An aspartate, flanked by an isoleucine and a valine, puts a negative charge in the middle of the strand that runs through this binding site. The target is a thioesterase domain-containing protein from Alphaproteobacteria, and the design is a 71-residue minibinder. Every structure and binding effect described here is predicted by computation, not measured.

Target sequence: MKLGEFTLPISISFGHCDPAAIVFYPNYFRWFDRCFHTFLAERAGGHKAICAQLGAKGIGLIDVKANFPSPAVEGDEMSLVLSIEKWSDKTLTLGYEGKVGDRVVVSGSEIRGLFIQKDGRMRAGEMAPLRALLDPLP

Starting binder: MKTIEIAGGFFDSFEEAEENYKEYRKEFGLEPKDFEPKKENKKEYKLFLEEHKDFFSENIHFYILPVKITY

Predicted complex (target, then binder):
Amino acid sequence: MKLGEFTLPISISFGHCDPAAIVFYPNYFRWFDRCFHTFLAERAGGHKAICAQLGAKGIGLIDVKANFPSPAVEGDEMSLVLSIEKWSDKTLTLGYEGKVGDRVVVSGSEIRGLFIQKDGRMRAGEMAPLRALLDPLP
Amino acid sequence: MKTIEIAGGFFDSFEEAEENYKEYRKEFGLEPKDFEPKKENKKEYKLFLEEHKDFFSENIHFYILPVKITY
């Protein structure tokens, strides 16, 4: 099992779909976020506990983007894979790939940071302590 | 193929969203990046945020990110 990789299964229901009978695209971003939070819970005690430990208000989004190579529909079972793609001093880049069988229905990325409130301002926290929790060296 | 950059959170104006985006990119040590919605797309940006606010809770997003929707 790869330390920097996590898979979340998603059952796609009627309520996830738009009038064209395909997944309404904002749901993919909700699923990215849920995948990340589930990953945090599985690896390091969850977002709330991690933020308390690191003195952060949140591990929040700076950028997100996605491509939708093929549609997904009601009844599909999507396997959503989160991968840690890059650590910088102050950011974490996550990759996402959602598949129904062998068919890619979404690919995307998120850039996240540690948001620390100090003296009434939001400051960027260092990633090294978060990295130690989520992606420790062998 | 569609490319979508998603905004998290809500701002009272396009100008506030643009300023916040640029400020946080700088704070997090990221290279400058143009705010994808142009000023002439300001109305579309506000409509997008209003149409999708039910899908983005304030607990999920700490930033507004510009959204580019290509049909």

At the start, the binder's first strand pairs with the target's backbone at Val64 and Ala66. Its first helix sets Phe28 among target residues including Ile62, Thr91 and Phe115, while its second helix reaches the target's Pro26 and Arg30. All mutations are in the binder, and each trial is built on and compared with the running best.

Trial 1 makes I6F and E27D, and the predicted effect is neutral. On the first strand, Phe6 keeps the isoleucine's contacts with the target's Phe29 and Val64. On the first helix, the shorter Asp27 still hydrogen-bonds to the target's Ala124 backbone, but trades packing against target Arg123 for a backbone hydrogen bond to target Lys90. Neither mutation is kept.

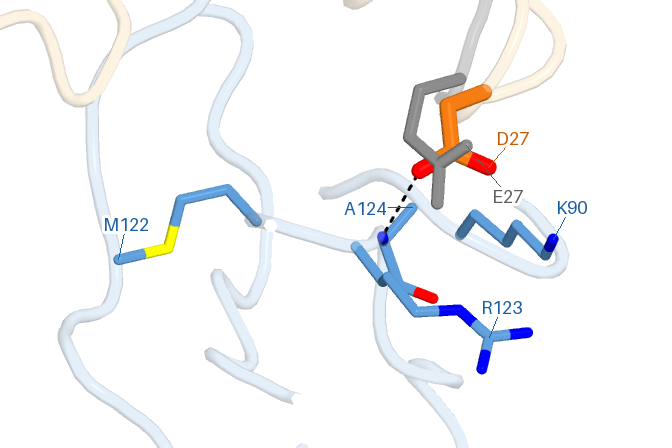
E27D beside target Lys90, Arg123 and Ala124, with the old side chain gray, the new one orange and the target's residues blue. The close-ups each come from a single predicted structure, whose polar contacts are dashed; a bond that most other predictions lack is treated as absent in the text.

Trial 2 combines T3V, I6Q and F55V, and the modelled interface deteriorates. The variant cannot be placed reliably, so only the old contacts offer clues. Valine lacks the hydroxyl that Thr3 offers target Asn67, glutamine brings a polar group toward target Phe29 and Val64, and Val55 has less surface to lay against target Arg30. Any of these could be responsible.

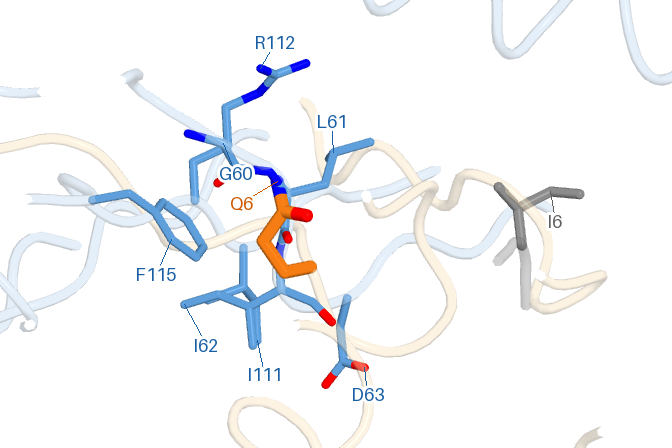
I6Q near target Leu61, Ile62 and Asp63.

In trial 3, E5R, E27Q, L30F and F55S together are expected to hurt, and no dependable binding arrangement emerges. Plausibly the charges matter, since Arg5 puts a positive group by the target's Lys65 and Gln27 removes a negative one by its Arg123. Phe30 might also crowd target Ile62 and Thr91, while Ser55 gives up the ring that lies against target Arg30. The starting design remains the running best.

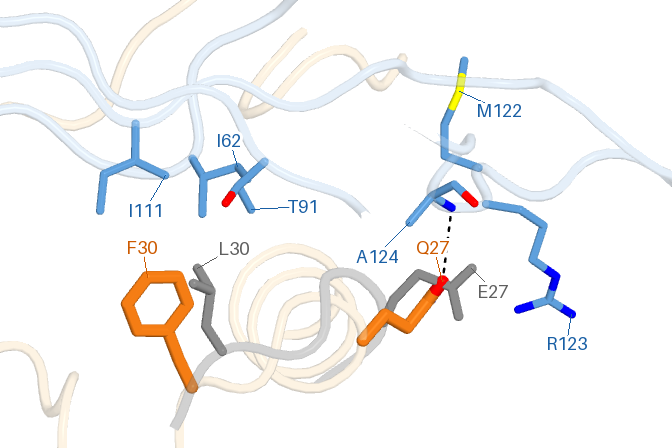
E27Q and L30F with target Ile62, Thr91, Arg123 and Ala124.

Trial 4 pairs A7S with F10A, and the modelled interaction gets stronger. Neither position has a steady target contact beforehand. Now Ser7, on the first strand, hydrogen-bonds to the target's Asp63, and Ala10, in the following loop, rests against target Phe115. A small hydroxyl suits that aspartate and may offset the bond to it that binder Tyr21 loses, though the credit cannot be divided. Both mutations carry forward.

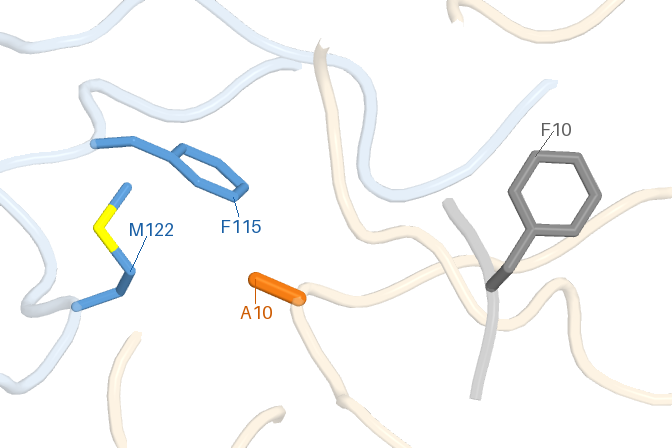
F10A beside target Phe115 and Met122.

Trial 5 tests K2L alone, leaving the modelled interface about as good as before. Either residue at this N-terminal position makes a backbone hydrogen bond with the target's Phe68. Leucine also packs against that residue, but the extra contact apparently counts for little by itself, and Lys2 stays.

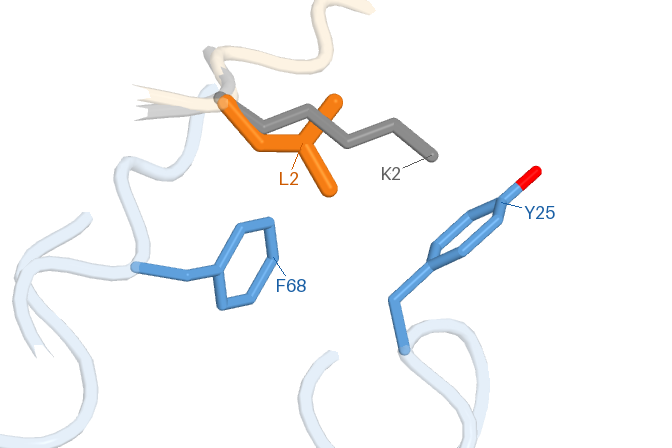
K2L next to target Tyr25 and Phe68.

With K2L, I6L, Y24M and E27D, trial 6 is expected to give a stronger binder. Leu2 again lies against target Phe68, and Leu6 reaches target Phe29 while preserving the strand pairing. Met24 settles onto target Ile62, which the tyrosine only grazes. Asp27 keeps the glutamate's salt bridge to target Arg123 and adds one to target Lys90. K2L and E27D have each appeared in a neutral trial, so the gain may come from the other two or from the combination. All four enter the running best.

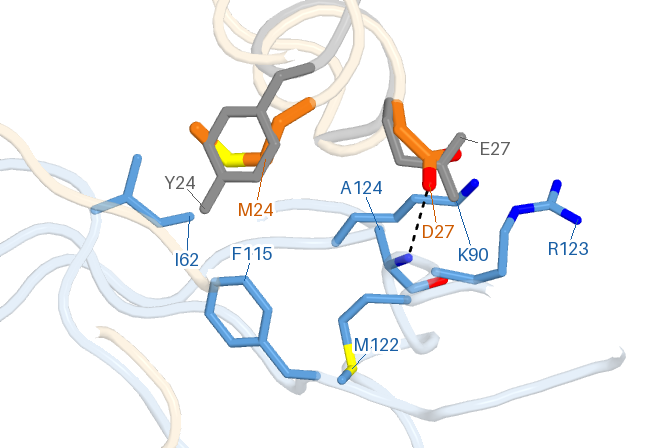
E27D and Y24M with target Ile62, Lys90, Phe115 and Arg123.

Trial 7 introduces A10F, R25K and P66A, and the modelled interface improves. The restored Phe10 spans the target's Lys57, Phe115 and Met122, where alanine reaches only Phe115. Lys25 retains the arginine's salt bridge to target Asp63 and adds packing against target Ile62. Position 66, on the binder's second strand, has no lasting target contact either way. All three are kept, and the result suggests that trial 4's gain need not have come from removing the ring.

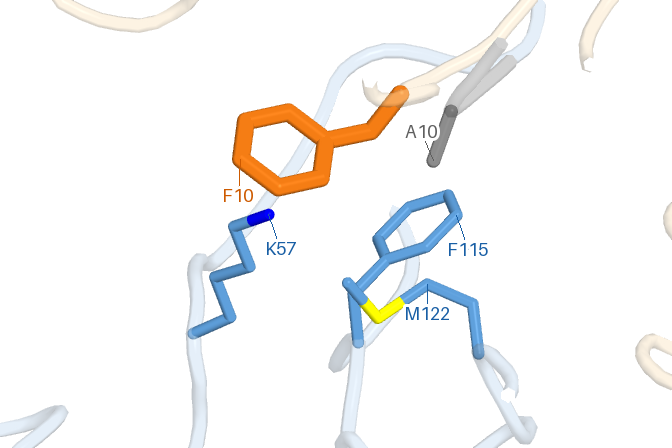
A10F with target Lys57, Phe115 and Met122.

For trial 8, with F10I, E23K, N41M and F56V, the predicted effect is strongly negative, and the binder's placement becomes uncertain. Lys23 reverses a charge that pairs with the target's Arg121, probably causing repulsion. Two rings also go: Phe10 from beside target Phe115, and Phe56 from against target Phe29 and Leu61. Binder Asn41 has no steady contact to lose. The set is discarded.

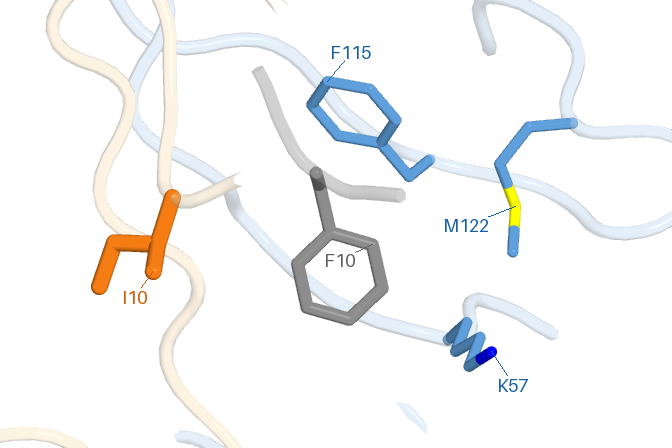
F10I near target Lys57, Phe115 and Met122.

Trial 9 changes only F28L, and the modelled interaction gets much weaker. Binder Phe28 nestles among the target's Ile62, Lys90, Thr91, Gly113, Leu114, Phe115 and Ala124, whereas the leucine variant yields no trustworthy complex. Here the loss belongs to a single mutation. Leucine is still hydrophobic, so the likely inference is that this pocket needs the size and flat shape of the ring. Phe28 stays.

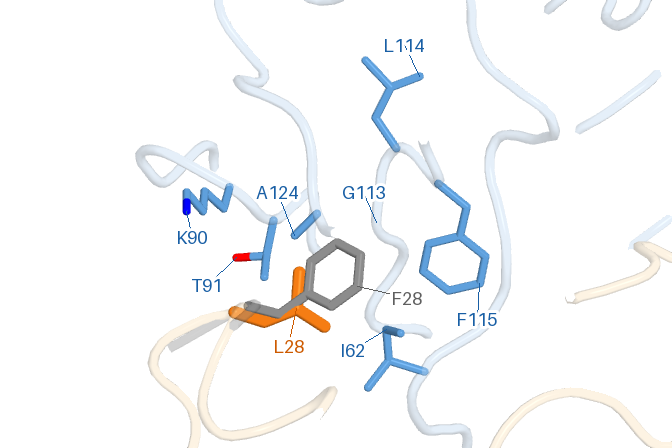
F28L among target Ile62, Thr91, Gly113, Phe115 and Ala124.

M1T and L30H, in trial 10, are expected to hurt badly. In the running best, Met1 lies along the target's Asn67, Phe68 and Pro69, and Leu30, just past the first helix, covers target Ile62 and Thr91. Both replacements are more polar and may suit these surfaces poorly, but without a reliable structure their roles stay unclear. Neither is adopted.

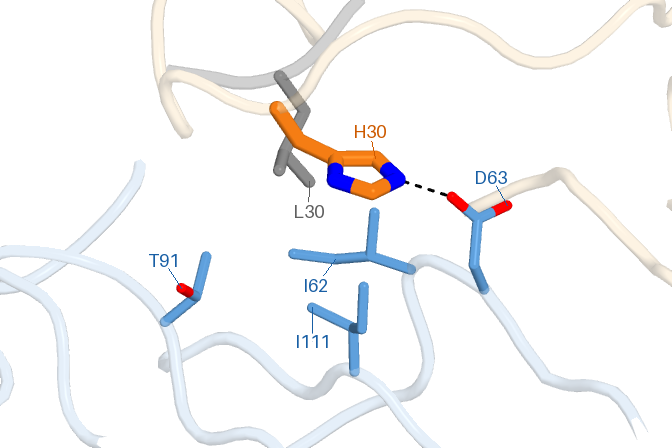
L30H beside target Ile62, Asp63 and Thr91.

Trial 11 groups D27P, F28L and L30H, and the modelled interface deteriorates sharply, leaving no well-defined binding mode. F28L alone could account for that. Proline also removes the acid that pairs with target Arg123 and may distort the binder's helix, while histidine again replaces a hydrophobic neighbour of target Ile62. The running best stands.

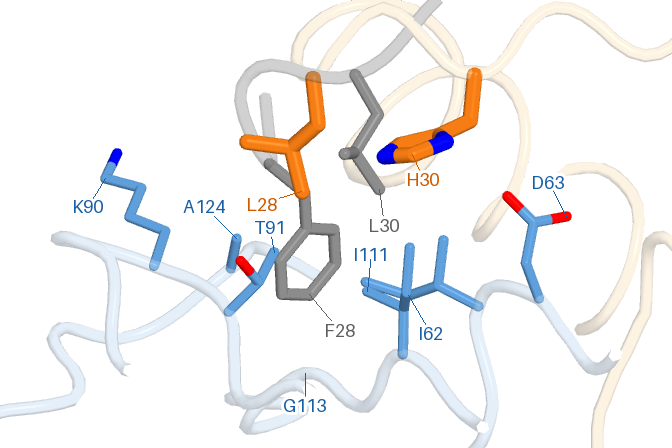
F28L and L30H with target Ile62, Lys90, Thr91 and Ala124.

Trial 12, carrying L2K, L6I, F10E and H52Y, is expected to be a far weaker binder. Its position on the target is unresolved. The first two mutations restore residues that earlier designs accommodate, and binder His52 has no steady contact at this stage. Suspicion therefore falls on Glu10, a charge replacing a ring beside the target's Phe115 and Met122, although nothing isolates it. All four are dropped.

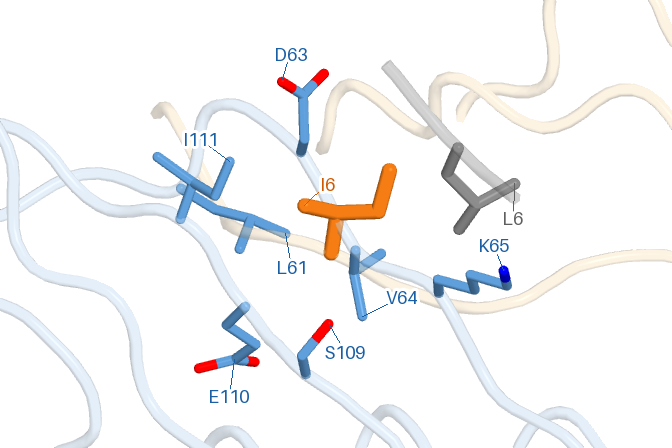
L6I near target Leu61, Asp63, Val64 and Lys65.

In trial 13, S7I and F10I have a large negative predicted effect, with no credible docked structure to inspect. Isoleucine cannot reproduce the side-chain hydrogen bond from Ser7 to target Asp63. At binder position 10, its branched shape may cover target Lys57, Phe115 and Met122 less well than a ring. Ser7 and Phe10 remain.

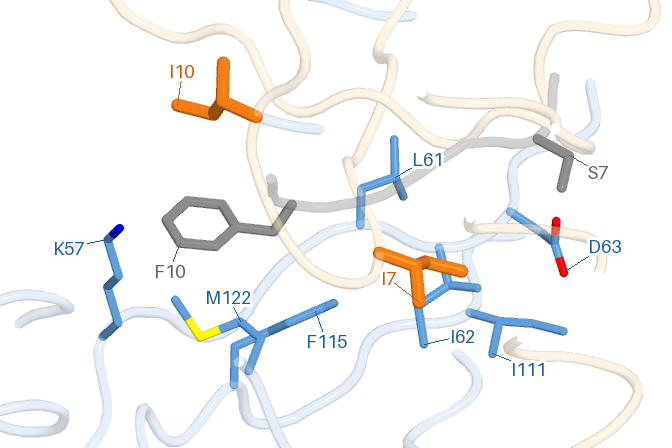
F10I and S7I with target Lys57, Asp63, Phe115 and Met122.

Trial 14 makes the single mutation I64P, and the modelled interface improves greatly. Neither residue at this second-strand position touches the target consistently. Elsewhere, binder Leu2 gains contact with target Tyr25, and binder Lys33 recovers a salt bridge to target Asp63 that disappears in trial 7. Proline restricts the backbone and may favor a better-fitting binder shape, but direct contacts do not explain the gain. Pro64 joins the running best.

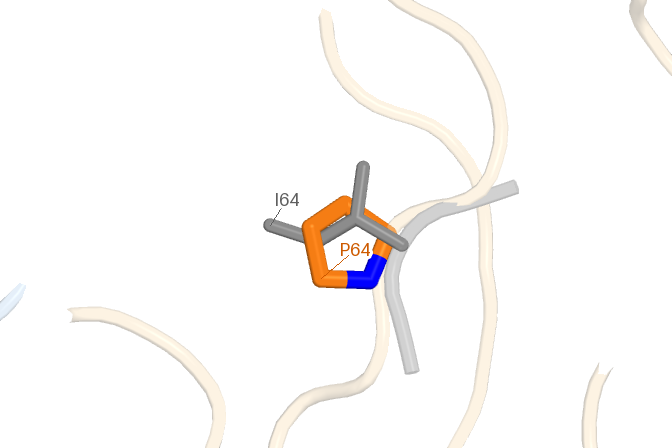
I64P, with no target residue close enough to be drawn.

Trial 15 brings together L2A, E5L, S7T and F28L, and the modelled interaction gets far weaker. As in the other variants with Leu28, the binder finds no convincing placement. Ala2 also offers less surface to target Tyr25 and Phe68, and Leu5 removes an acid beside target Lys65. Thr7 retains a hydroxyl for target Asp63, but F28L obscures the effects of all three companions. None is retained.

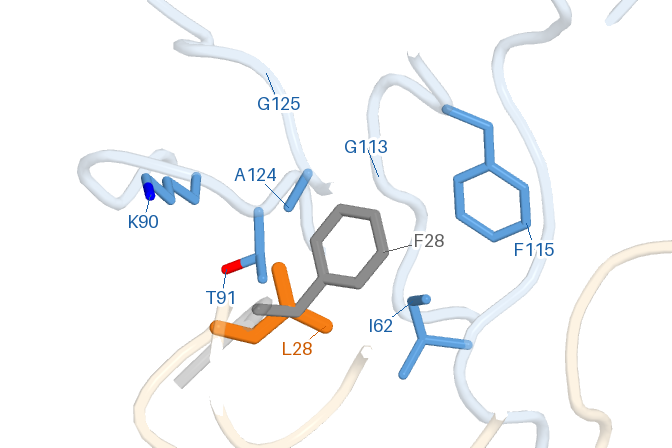
F28L surrounded by target Ile62, Lys90, Thr91, Phe115 and Gly125.

Trial 16 applies L6Y, G8V and H52Y, which are expected to hurt considerably. The strand pairing survives, with Tyr6 against the target's Phe29 and Val64, and Val8 adding contacts with its Leu61 and Ile62. However, Tyr52 loses the histidine's packing against target Phe24 and Pro26, binder Phe10 leaves target Gly58 and Gly60, and the bridge from binder Lys33 to target Asp63 breaks. The added bulk may shift neighbouring parts of the binder, so new local contacts need not mean a better fit. These mutations are left out.

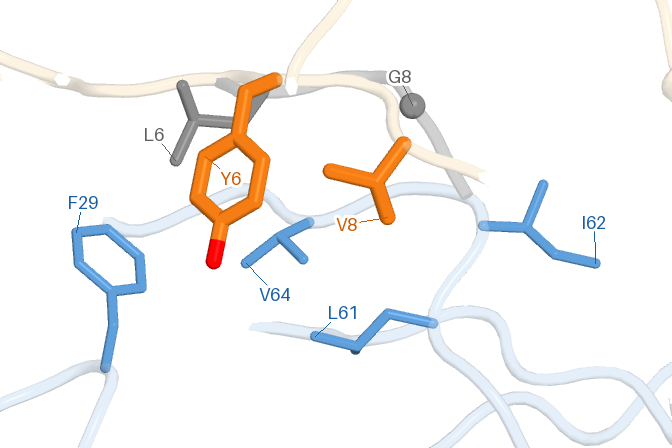
L6Y and G8V with target Phe29, Leu61, Ile62 and Val64.

The overall best is the design from trial 14, expected to be a much stronger binder than the start. It carries K2L, I6L, A7S, Y24M, R25K, E27D, I64P and P66A.

Final binder: MLTIELSGGFFDSFEEAEENYKEMKKDFGLEPKDFEPKKENKKEYKLFLEEHKDFFSENIHFYPLAVKITY

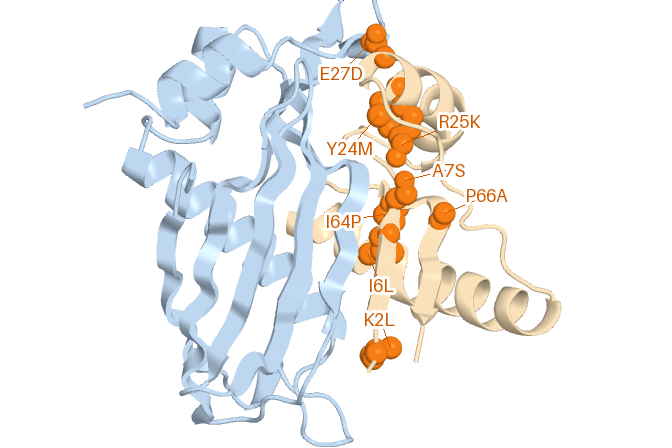
The whole final complex, with the target pale blue, the binder pale orange and side chains that differ from the start as orange spheres.

The predictions favor a binder whose positions 2, 4, 6 and 8 pair with the target's backbone at Phe68, Ala66, Val64 and Ile62, with hydrophobic side chains at the first three and glycine at the last. The clearest side-chain requirement is binder Phe28 in the pocket by target Ile62 and Phe115, flanked by the binder's nonpolar Met24 and Leu30. Away from the contact surface, binder Pro64 is the one individually demonstrated predicted gain.

On evidence from grouped mutations and final contacts, the predictions also favor binder rings at 10, 55 and 56, and complementary polar groups: the binder's Ser7, Lys25 and Lys33 around target Asp63, and its acids at 23 and 27 near target Arg121 and Arg123. They argue most firmly against shrinking binder Phe28 to leucine, and more tentatively against placing positive charges by the target's basic residues, making hydrophobic contacts polar, or enlarging binder positions 6, 8 and 52 together.